Mutating a minibinder against a Bacteroides DUF1573 protein

The target was a DUF1573 domain-containing protein from Bacteroides: MQNTKTSDICFTDTLHNFGTIPLSQPIDSFDFKFTNCGQKKLVILGVEVSCRCTKVYYSHAPIEPDKESFIRVIYDARGHQPEYFNKSIKVISNAKKDIVTLKISGNLQ

The starting design was a 70-residue minibinder: HERQFTLYMSAKYKDDIIEILYDFALENGPVIATLNVRYPKFIEKLKKRFEKVGGKLRVTLLEEEKLPPQ

Predicted structure:
Amino acid sequence: MQNTKTSDICFTDTLHNFGTIPLSQPIDSFDFKFTNCGQKKLVILGVEVSCRCTKVYYSHAPIEPDKESFIRVIYDARGHQPEYFNKSIKVISNAKKDIVTLKISGNLQ
Amino acid sequence: HERQFTLYMSAKYKDDIIEILYDFALENGPVIATLNVRYPKFIEKLKKRFEKVGGKLRVTLLEEEKLPPQ
Repeated sequence: MQNTKTSDICFTDTLHNFGTIPLSQPIDSFDFKFTNCGQKKLVILGVEVSCRCTKVYYSHAPIEPDKESFIRVIYDARGHQPEYFNKSIKVISNAKKDIVTLKISGNLQ
Repeated sequence: HERQFTLYMSAKYKDDIIEILYDFALENGPVIATLNVRYPKFIEKLKKRFEKVGGKLRVTLLEEEKLPPQ
């Protein structure tokens, strides 16, 4: 009998649009919520960002089946010029779908 | 091709993380993990666990200034 139990990661949303972020306060954040929708413990093994303006925080604890957690993403564009932005965050885990790409977008003006 | 990532660990969960990383390496092939762990007993335990899978895990240590906020 083969072991068919897996850890799985289910995000509520994988895209977030901040809308307009004013240059006077060019910092905003969003929590990408997820659950362990599998049968084994889930751990976030790492993240990769496309921009240093994107800071990411997450729990390092294993997440039990049916429990939830989040990936906190902070966009910090102090010193940037006005721009439309679209940044990606790769979330790497021991889930069967081991790489999930999250995206943030907005208009810094 | 080897997977590279930086793994942040709490000593509280080290045994769970060892098993998860071992299973990940078995399913996905060789892994290069940069760990925030500094003590030799943990590193030795990890090496023994991975001996039987032919060195599928290589470990480096994260410099202290690069440790994540809690």

All structures and outcomes here were computed, and none was confirmed by experiment.

The site combined nonpolar target side chains, Val43, Leu45, Ala61 and Pro62, with polar loop residues, Lys41, His60, Asn94 and Asp98. On the binder's first strand, Phe5 and Leu7 lay against Leu45, Tyr8 met His60, and Arg3 formed a salt bridge with Asp98. Tyr13, in the following loop, covered Ala61 and Pro62. On the binder's first helix, Asp16 paired with Lys41, while Ile17, Ile20 and Phe24 ran across Val43, Asn94 and Leu45.

The first candidate was Phe5→Met + Tyr8→Trp + Phe24→Ser, replacing rings that touched the target's Leu45, His60 and Asn94. Predicted affinity fell, and the starting design remained the current lead. The variant could not be placed reliably on the target. Removing both phenylalanines from Leu45 may have cost nonpolar packing, though the three effects could not be separated.

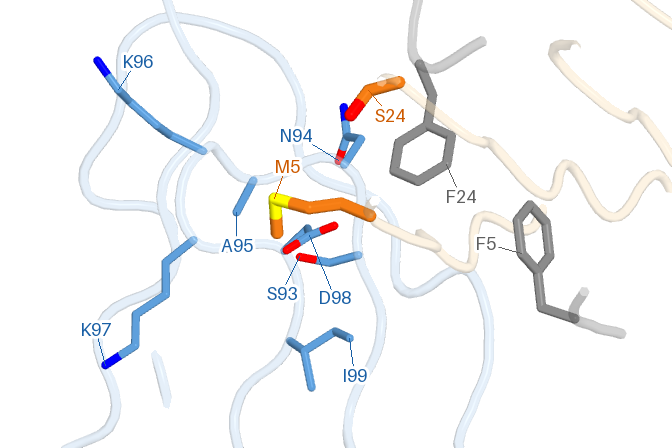
Phe24→Ser + Phe5→Met, overlaid on the earlier pose near target residues Ser93 to Ile99, with old side chains gray, new ones orange and the target's blue. Each close-up shows one of several predicted models, with close polar atoms joined by dashes; the discussion ignores those that don't recur across predictions.

Next came Thr6→Lys + Ile20→Leu + Glu27→Arg. Ile20 rested on the target's Val43 and Asn94, Thr6 only grazed Leu45, Gly46 and Tyr58, and Glu27 had no consistent partner. This was expected to be a weaker binder and was set aside. No dependable binding mode emerged. Leucine branches farther from the backbone than isoleucine and might fit Val43 less well, but the added positive charge could also have mattered.

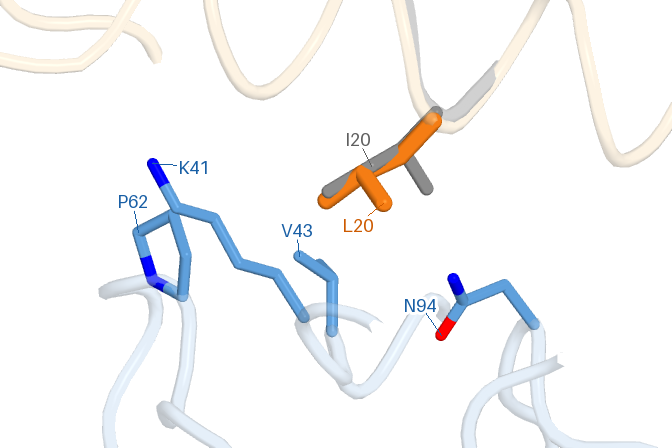
Ile20→Leu beside the target's Lys41, Val43, Pro62 and Asn94.

Tyr22→Lys + Phe24→Tyr altered the first helix, where Tyr22 made no lasting target contact and Phe24 sat against Leu45 and Asn94. Predicted affinity rose, making this the current lead. Tyr24 kept a ring on the target's Leu45, also touched Ser93 and Asp98, and hydrogen-bonded to Asp98, while the binder's Phe5 now reached Ile92. Tyrosine plausibly suited a spot where nonpolar surface adjoins a carboxylate, although Lys22 may have contributed.

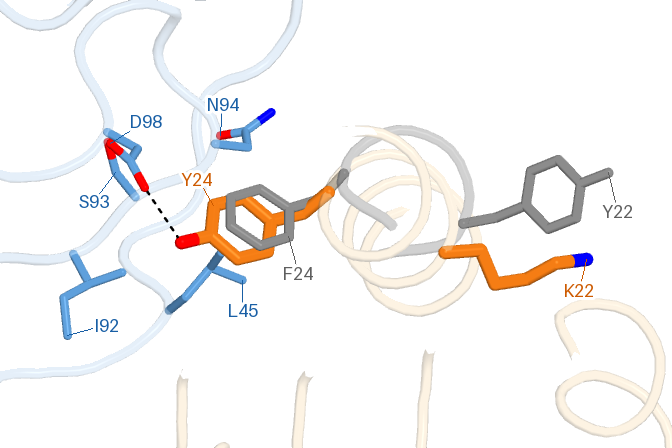
Phe24→Tyr + Tyr22→Lys, with the target's Leu45, Ile92, Ser93, Asn94 and Asp98.

Tyr8→Pro changed only the strand residue lying against the target's His60. The result was expected to be a stronger binder and became the current lead. Pro8 still touched His60, so no new partner explained the gain. Proline restricts its own backbone and may have steadied the end of the strand in a suitable shape.

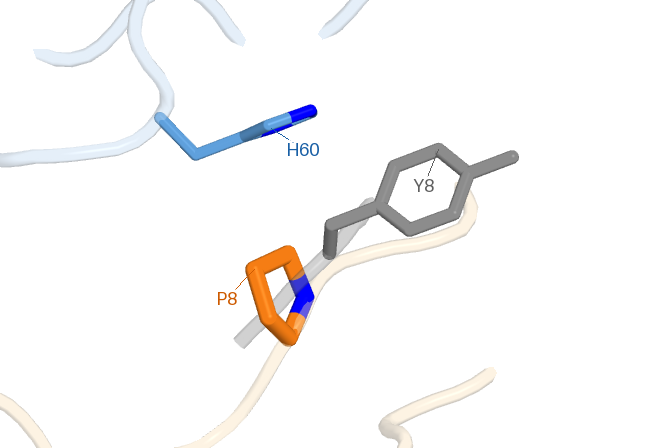
Tyr8→Pro next to the target's His60.

Phe5→Tyr + Tyr24→Leu involved both rings on the target's Leu45, with Phe5 also touching Ile92 and Tyr24 bonded to Asp98. Predicted affinity fell sharply, and neither mutation was kept. The binder's position became uncertain. Leucine lacks the flat face and hydroxyl of tyrosine, and a new hydroxyl at position 5 might have been costly to bury among nonpolar side chains.

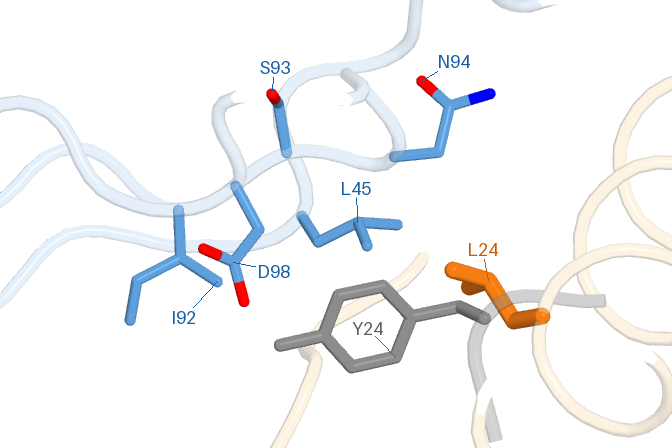
Tyr24→Leu among the target's Leu45, Ile92, Ser93, Asn94 and Asp98.

In Pro8→Gln + Ile20→Tyr, the outgoing proline touched the target's His60, and the isoleucine touched Val43 and Asn94. This candidate was expected to be a much weaker binder and was dropped. With no trustworthy complex to inspect, the possible causes were a freer backbone at position 8 and a ring too bulky for the space around Val43.

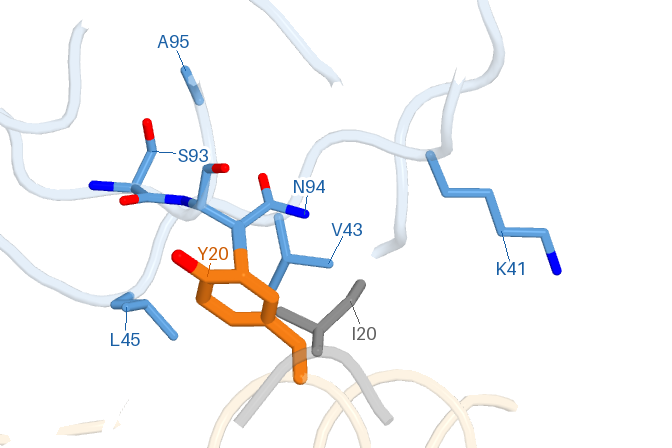
Ile20→Tyr with the target's Lys41, Val43, Leu45 and Ser93 to Ala95.

Ile17→Glu + Asn28→His replaced a helix residue seated on the target's Val43 and another that just brushed Asp98. A large fall in predicted affinity left the current lead in place. The modelled docking was unreliable. Glutamate was the natural suspect, since a carboxylate pressed against valine would lose water without gaining a polar partner, but the histidine could not be cleared.

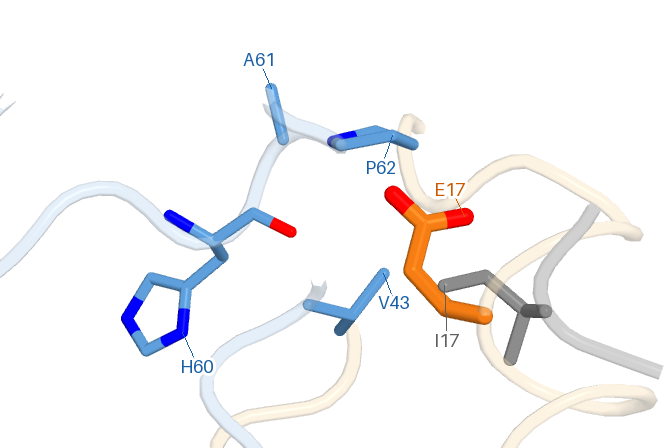
Ile17→Glu near the target's Val43, His60, Ala61 and Pro62.

Phe5→Leu + Leu7→Asp changed the strand pair on the target's Leu45, of which Phe5 also met Ile92. Predicted affinity dropped steeply, and the pair was discarded. No convincing arrangement of the two chains was found. Aspartate is poorly suited both to strands and to nonpolar neighbors, and the smaller residue at position 5 may have added to the loss.

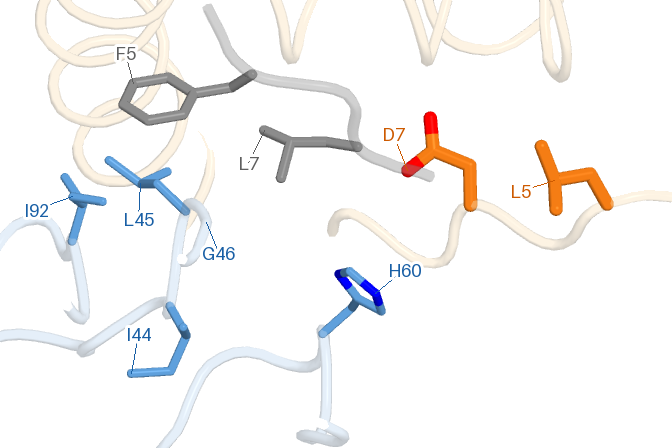
Phe5→Leu + Leu7→Asp, overlaid on the earlier pose, with the target's Ile44, Leu45, Gly46, His60 and Ile92.

The next candidate carried Arg3→Asp + Tyr24→Gly + Asn28→His. In the current lead, Arg3 paired with the target's Glu48, Tyr24 lay against Leu45, Ser93 and Asn94 while bonding to Asp98, and Asn28 skimmed Asp98. It was expected to be a far weaker binder and went no further. Its contacts could not be assigned with confidence. Glycine removed the whole side chain at position 24, and Asp3 could have been repelled by the nearby target acids; either might account for the fall.

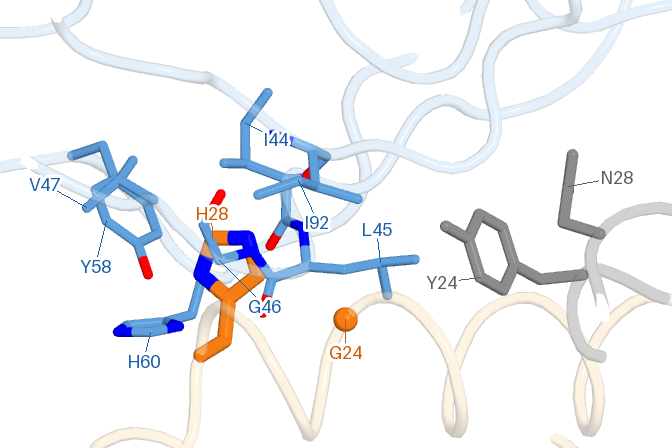
Tyr24→Gly + Asn28→His, overlaid on the earlier pose, with the target's Ile44 to Val47, Tyr58, His60 and Ile92.

Asn28→Lys + Asn36→Tyr + Val53→Lys took in the asparagine at the edge of the target's Asp98 and two residues without regular target contacts, in the second strand and a loop. Predicted affinity rose, and all three entered the current lead. Lys28 lay against Asp98, formed a salt bridge with it, and hydrogen-bonded to the backbone of the target's Lys96. The binder's Ile17 also picked up Pro62, and Ile20 picked up Lys41. Tyr36 and Lys53 stayed out of the interface, so the reach and charge of Lys28 offered the likeliest explanation, though it was never tried alone.

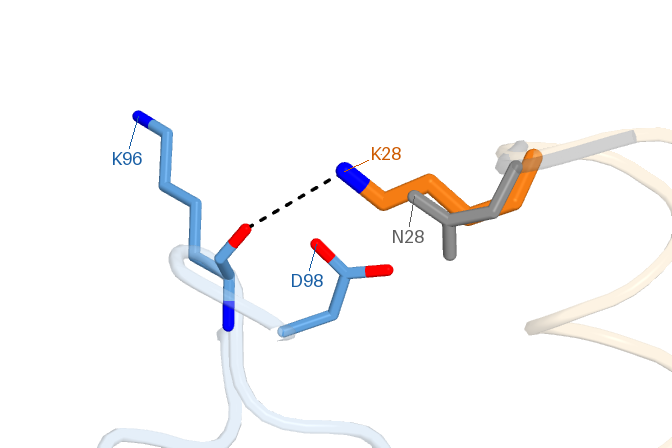
Asn28→Lys with the target's Lys96 and Asp98.

Arg3→Asn + Tyr13→Arg + Lys28→Ala replaced both residues then salt-bridged to the target's Asp98, along with the ring over Ala61 and Pro62. Predicted affinity fell a long way, and the current lead stood. The variant had no well-defined placement. It probably suffered from losing the charge pairing at Asp98, from putting a charge over a nonpolar loop surface, or from both.

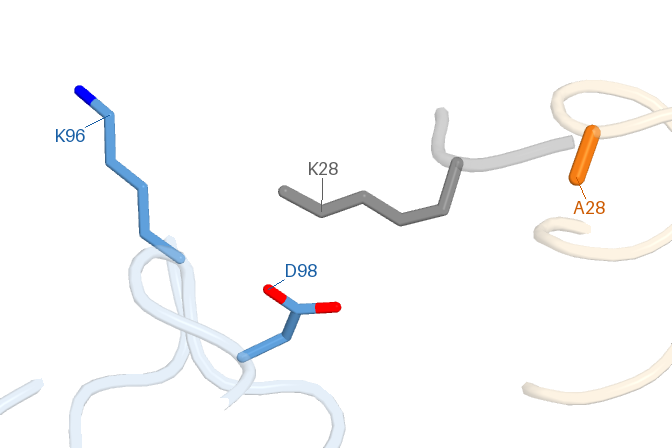
Lys28→Ala, overlaid on the earlier pose, beside the target's Lys96 and Asp98.

Phe5→Arg + Pro8→Ala + Tyr24→Asp exchanged the two rings around the target's Leu45 and the proline on His60. The candidate was expected to be a much weaker binder and was not retained. Its modelled position was too doubtful to read. Charged side chains would be poor company for Leu45 and Ile92, and Asp24 would face the target's Asp98 with a like charge.

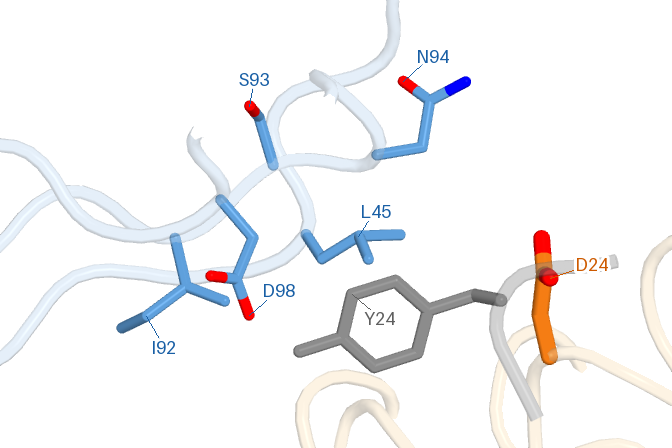
Tyr24→Asp, overlaid on the earlier pose, with the target's Leu45, Ile92, Ser93, Asn94 and Asp98.

With Phe5→Leu + Tyr13→Lys, the residues replaced were those on the target's Leu45 and Ile92 and on Ala61 and Pro62, respectively. Predicted affinity fell heavily, so the current lead was unchanged. Here the contacts could be read: Leu5 kept Leu45 but missed Ile92, and Lys13 kept Pro62 but missed Ala61. The binder's Ile20 also lost its packing against Lys41, as did Tyr24 against Asp98. The rings apparently covered surface that their replacements could not, although their shares of the loss were unknown.

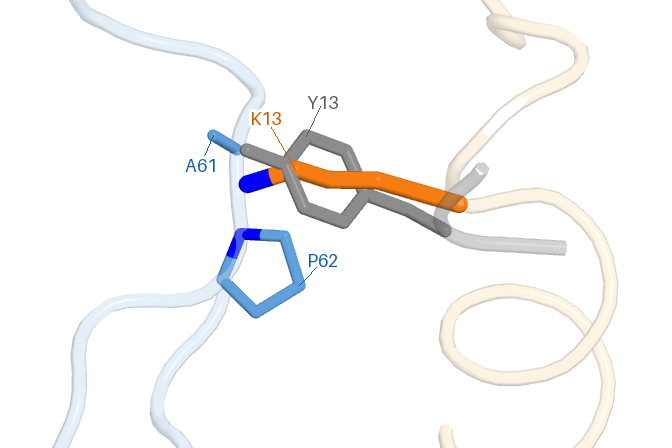
Tyr13→Lys beside the target's Ala61 and Pro62.

His1→Gly changed the binder's first residue, which had no stable contact with the target. Predicted affinity stayed about level, and the mutation was not adopted. Gly1 found no partner either, consistent with a terminus that contributed little.

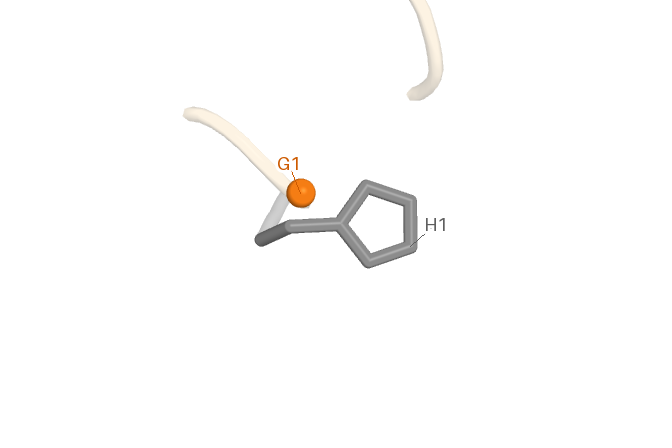
His1→Gly, with no target residue near enough to draw.

Leu26→Glu + Leu57→Val involved residues in the first helix and third strand, neither in regular contact with the target. The candidate was expected to bind about as well as the current lead, which was retained. Both new residues remained outside the interface. The target's Pro62 traded the binder's Ile17 for Asp16, and Ile20 lost Lys41, apparently at little net cost.

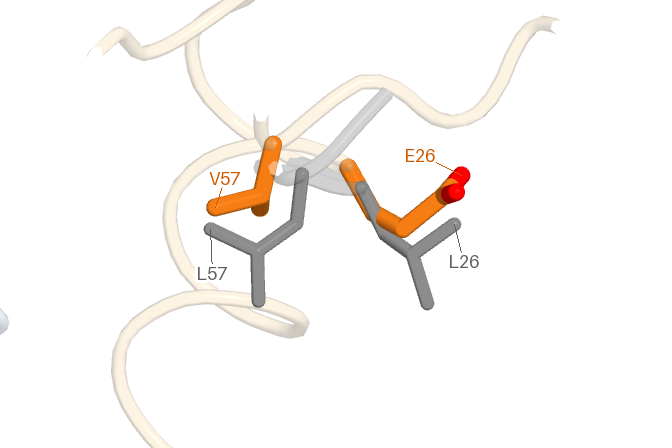
Leu26→Glu + Leu57→Val, with no target residue in drawing range.

Ser10→Glu + Val37→Thr changed a loop residue and a second-strand residue, both without persistent target partners. There was no appreciable change in predicted affinity, and the pair was left behind. Neither replacement engaged the target. The binder's Ile17 and Ile20 again lost Pro62 and Lys41, suggesting that those contacts were dispensable.

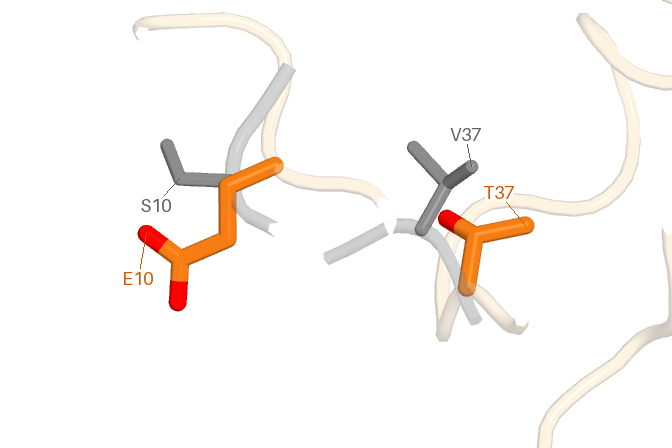
Ser10→Glu + Val37→Thr, with no target residue close enough to show.

Met9→Leu + Val37→Thr combined the same strand mutation with one at another loop residue lacking a steady target contact. Predicted affinity rose, and this became the current lead. The contacts did not explain why: neither new residue engaged the target, Ile17 and Ile20 lost Pro62 and Lys41, and the binder's Asp23 lost a salt bridge to Lys40. Since Thr37 had brought no gain alongside Glu10, Leu9 seemed the likelier contributor, perhaps through the shape of the loop.

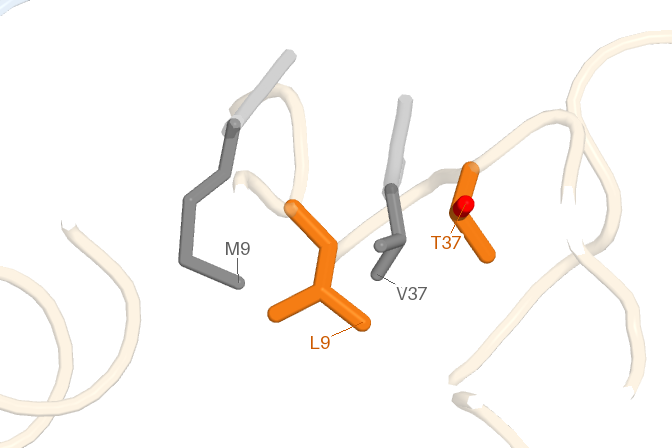
Met9→Leu + Val37→Thr, with no target residue near enough to appear.

Tyr24→Phe removed just the hydroxyl from the residue that touched the target's Leu45 and hydrogen-bonded to Asp98. Predicted affinity was essentially unchanged, and Tyr24 stayed. Phe24 rested on Leu45 and Asn94, and the binder's Asp23 regained its salt bridge to Lys40. The hydroxyl thus appeared optional in this background, perhaps because Lys28 now engaged Asp98. That also argued for caution in crediting it with the earlier gain from Tyr22→Lys + Phe24→Tyr.

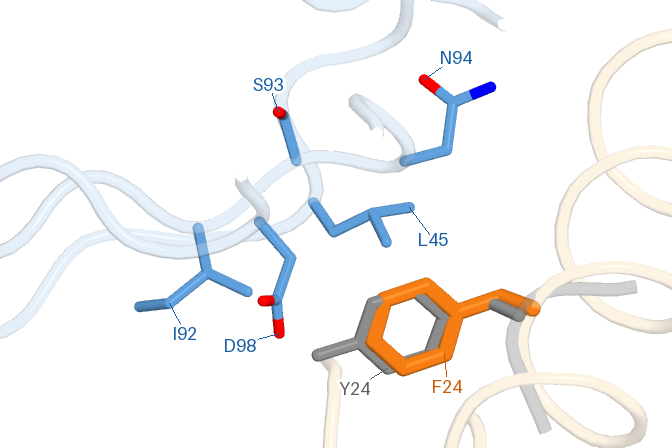
Tyr24→Phe with the target's Leu45, Ile92, Ser93, Asn94 and Asp98.

The best design overall carried Tyr8→Pro + Met9→Leu + Tyr22→Lys + Phe24→Tyr + Asn28→Lys + Asn36→Tyr + Val37→Thr + Val53→Lys. It was expected to be a far stronger binder than the start, and its interface was modelled with confidence.

Its sequence was: HERQFTLPLSAKYKDDIIEILKDYALEKGPVIATLYTRYPKFIEKLKKRFEKKGGKLRVTLLEEEKLPPQ

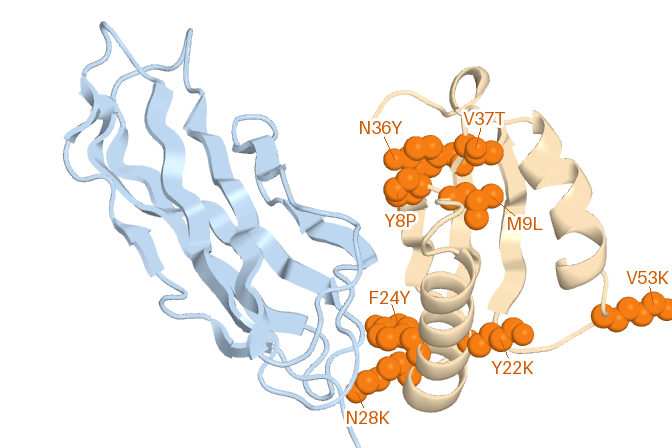
The whole final complex, with the target pale blue, the binder pale orange and side chains that differ from the start as orange spheres.

Taken together, the predictions favored a binder that covered the target's nonpolar residues and met its charges at the edges. That meant Phe5 on the target's Leu45 and Ile92, a nonpolar Leu7 alongside, and an aromatic ring, tyrosine or phenylalanine, at binder position 24. The binder's Ile17 and Ile20 covered Val43, and Tyr13 spanned Ala61 and Pro62. Proline was preferred to tyrosine at position 8, against the target's His60, and was the only gain traced to a single mutation. At the rim, the favored design paired Lys28 with the target's Asp98 and Lys96 backbone, and kept Asp16, which was never varied, against Lys41.

The predictions disfavored candidates that put charges at binder positions 5, 7, 13, 17 or 24, gave up the rings at 5, 13 or 24, reshaped Ile20, or stripped the positive partners from the target's Asp98. Those warnings all came from combined mutations, so they apply more firmly to the pattern than to any one residue.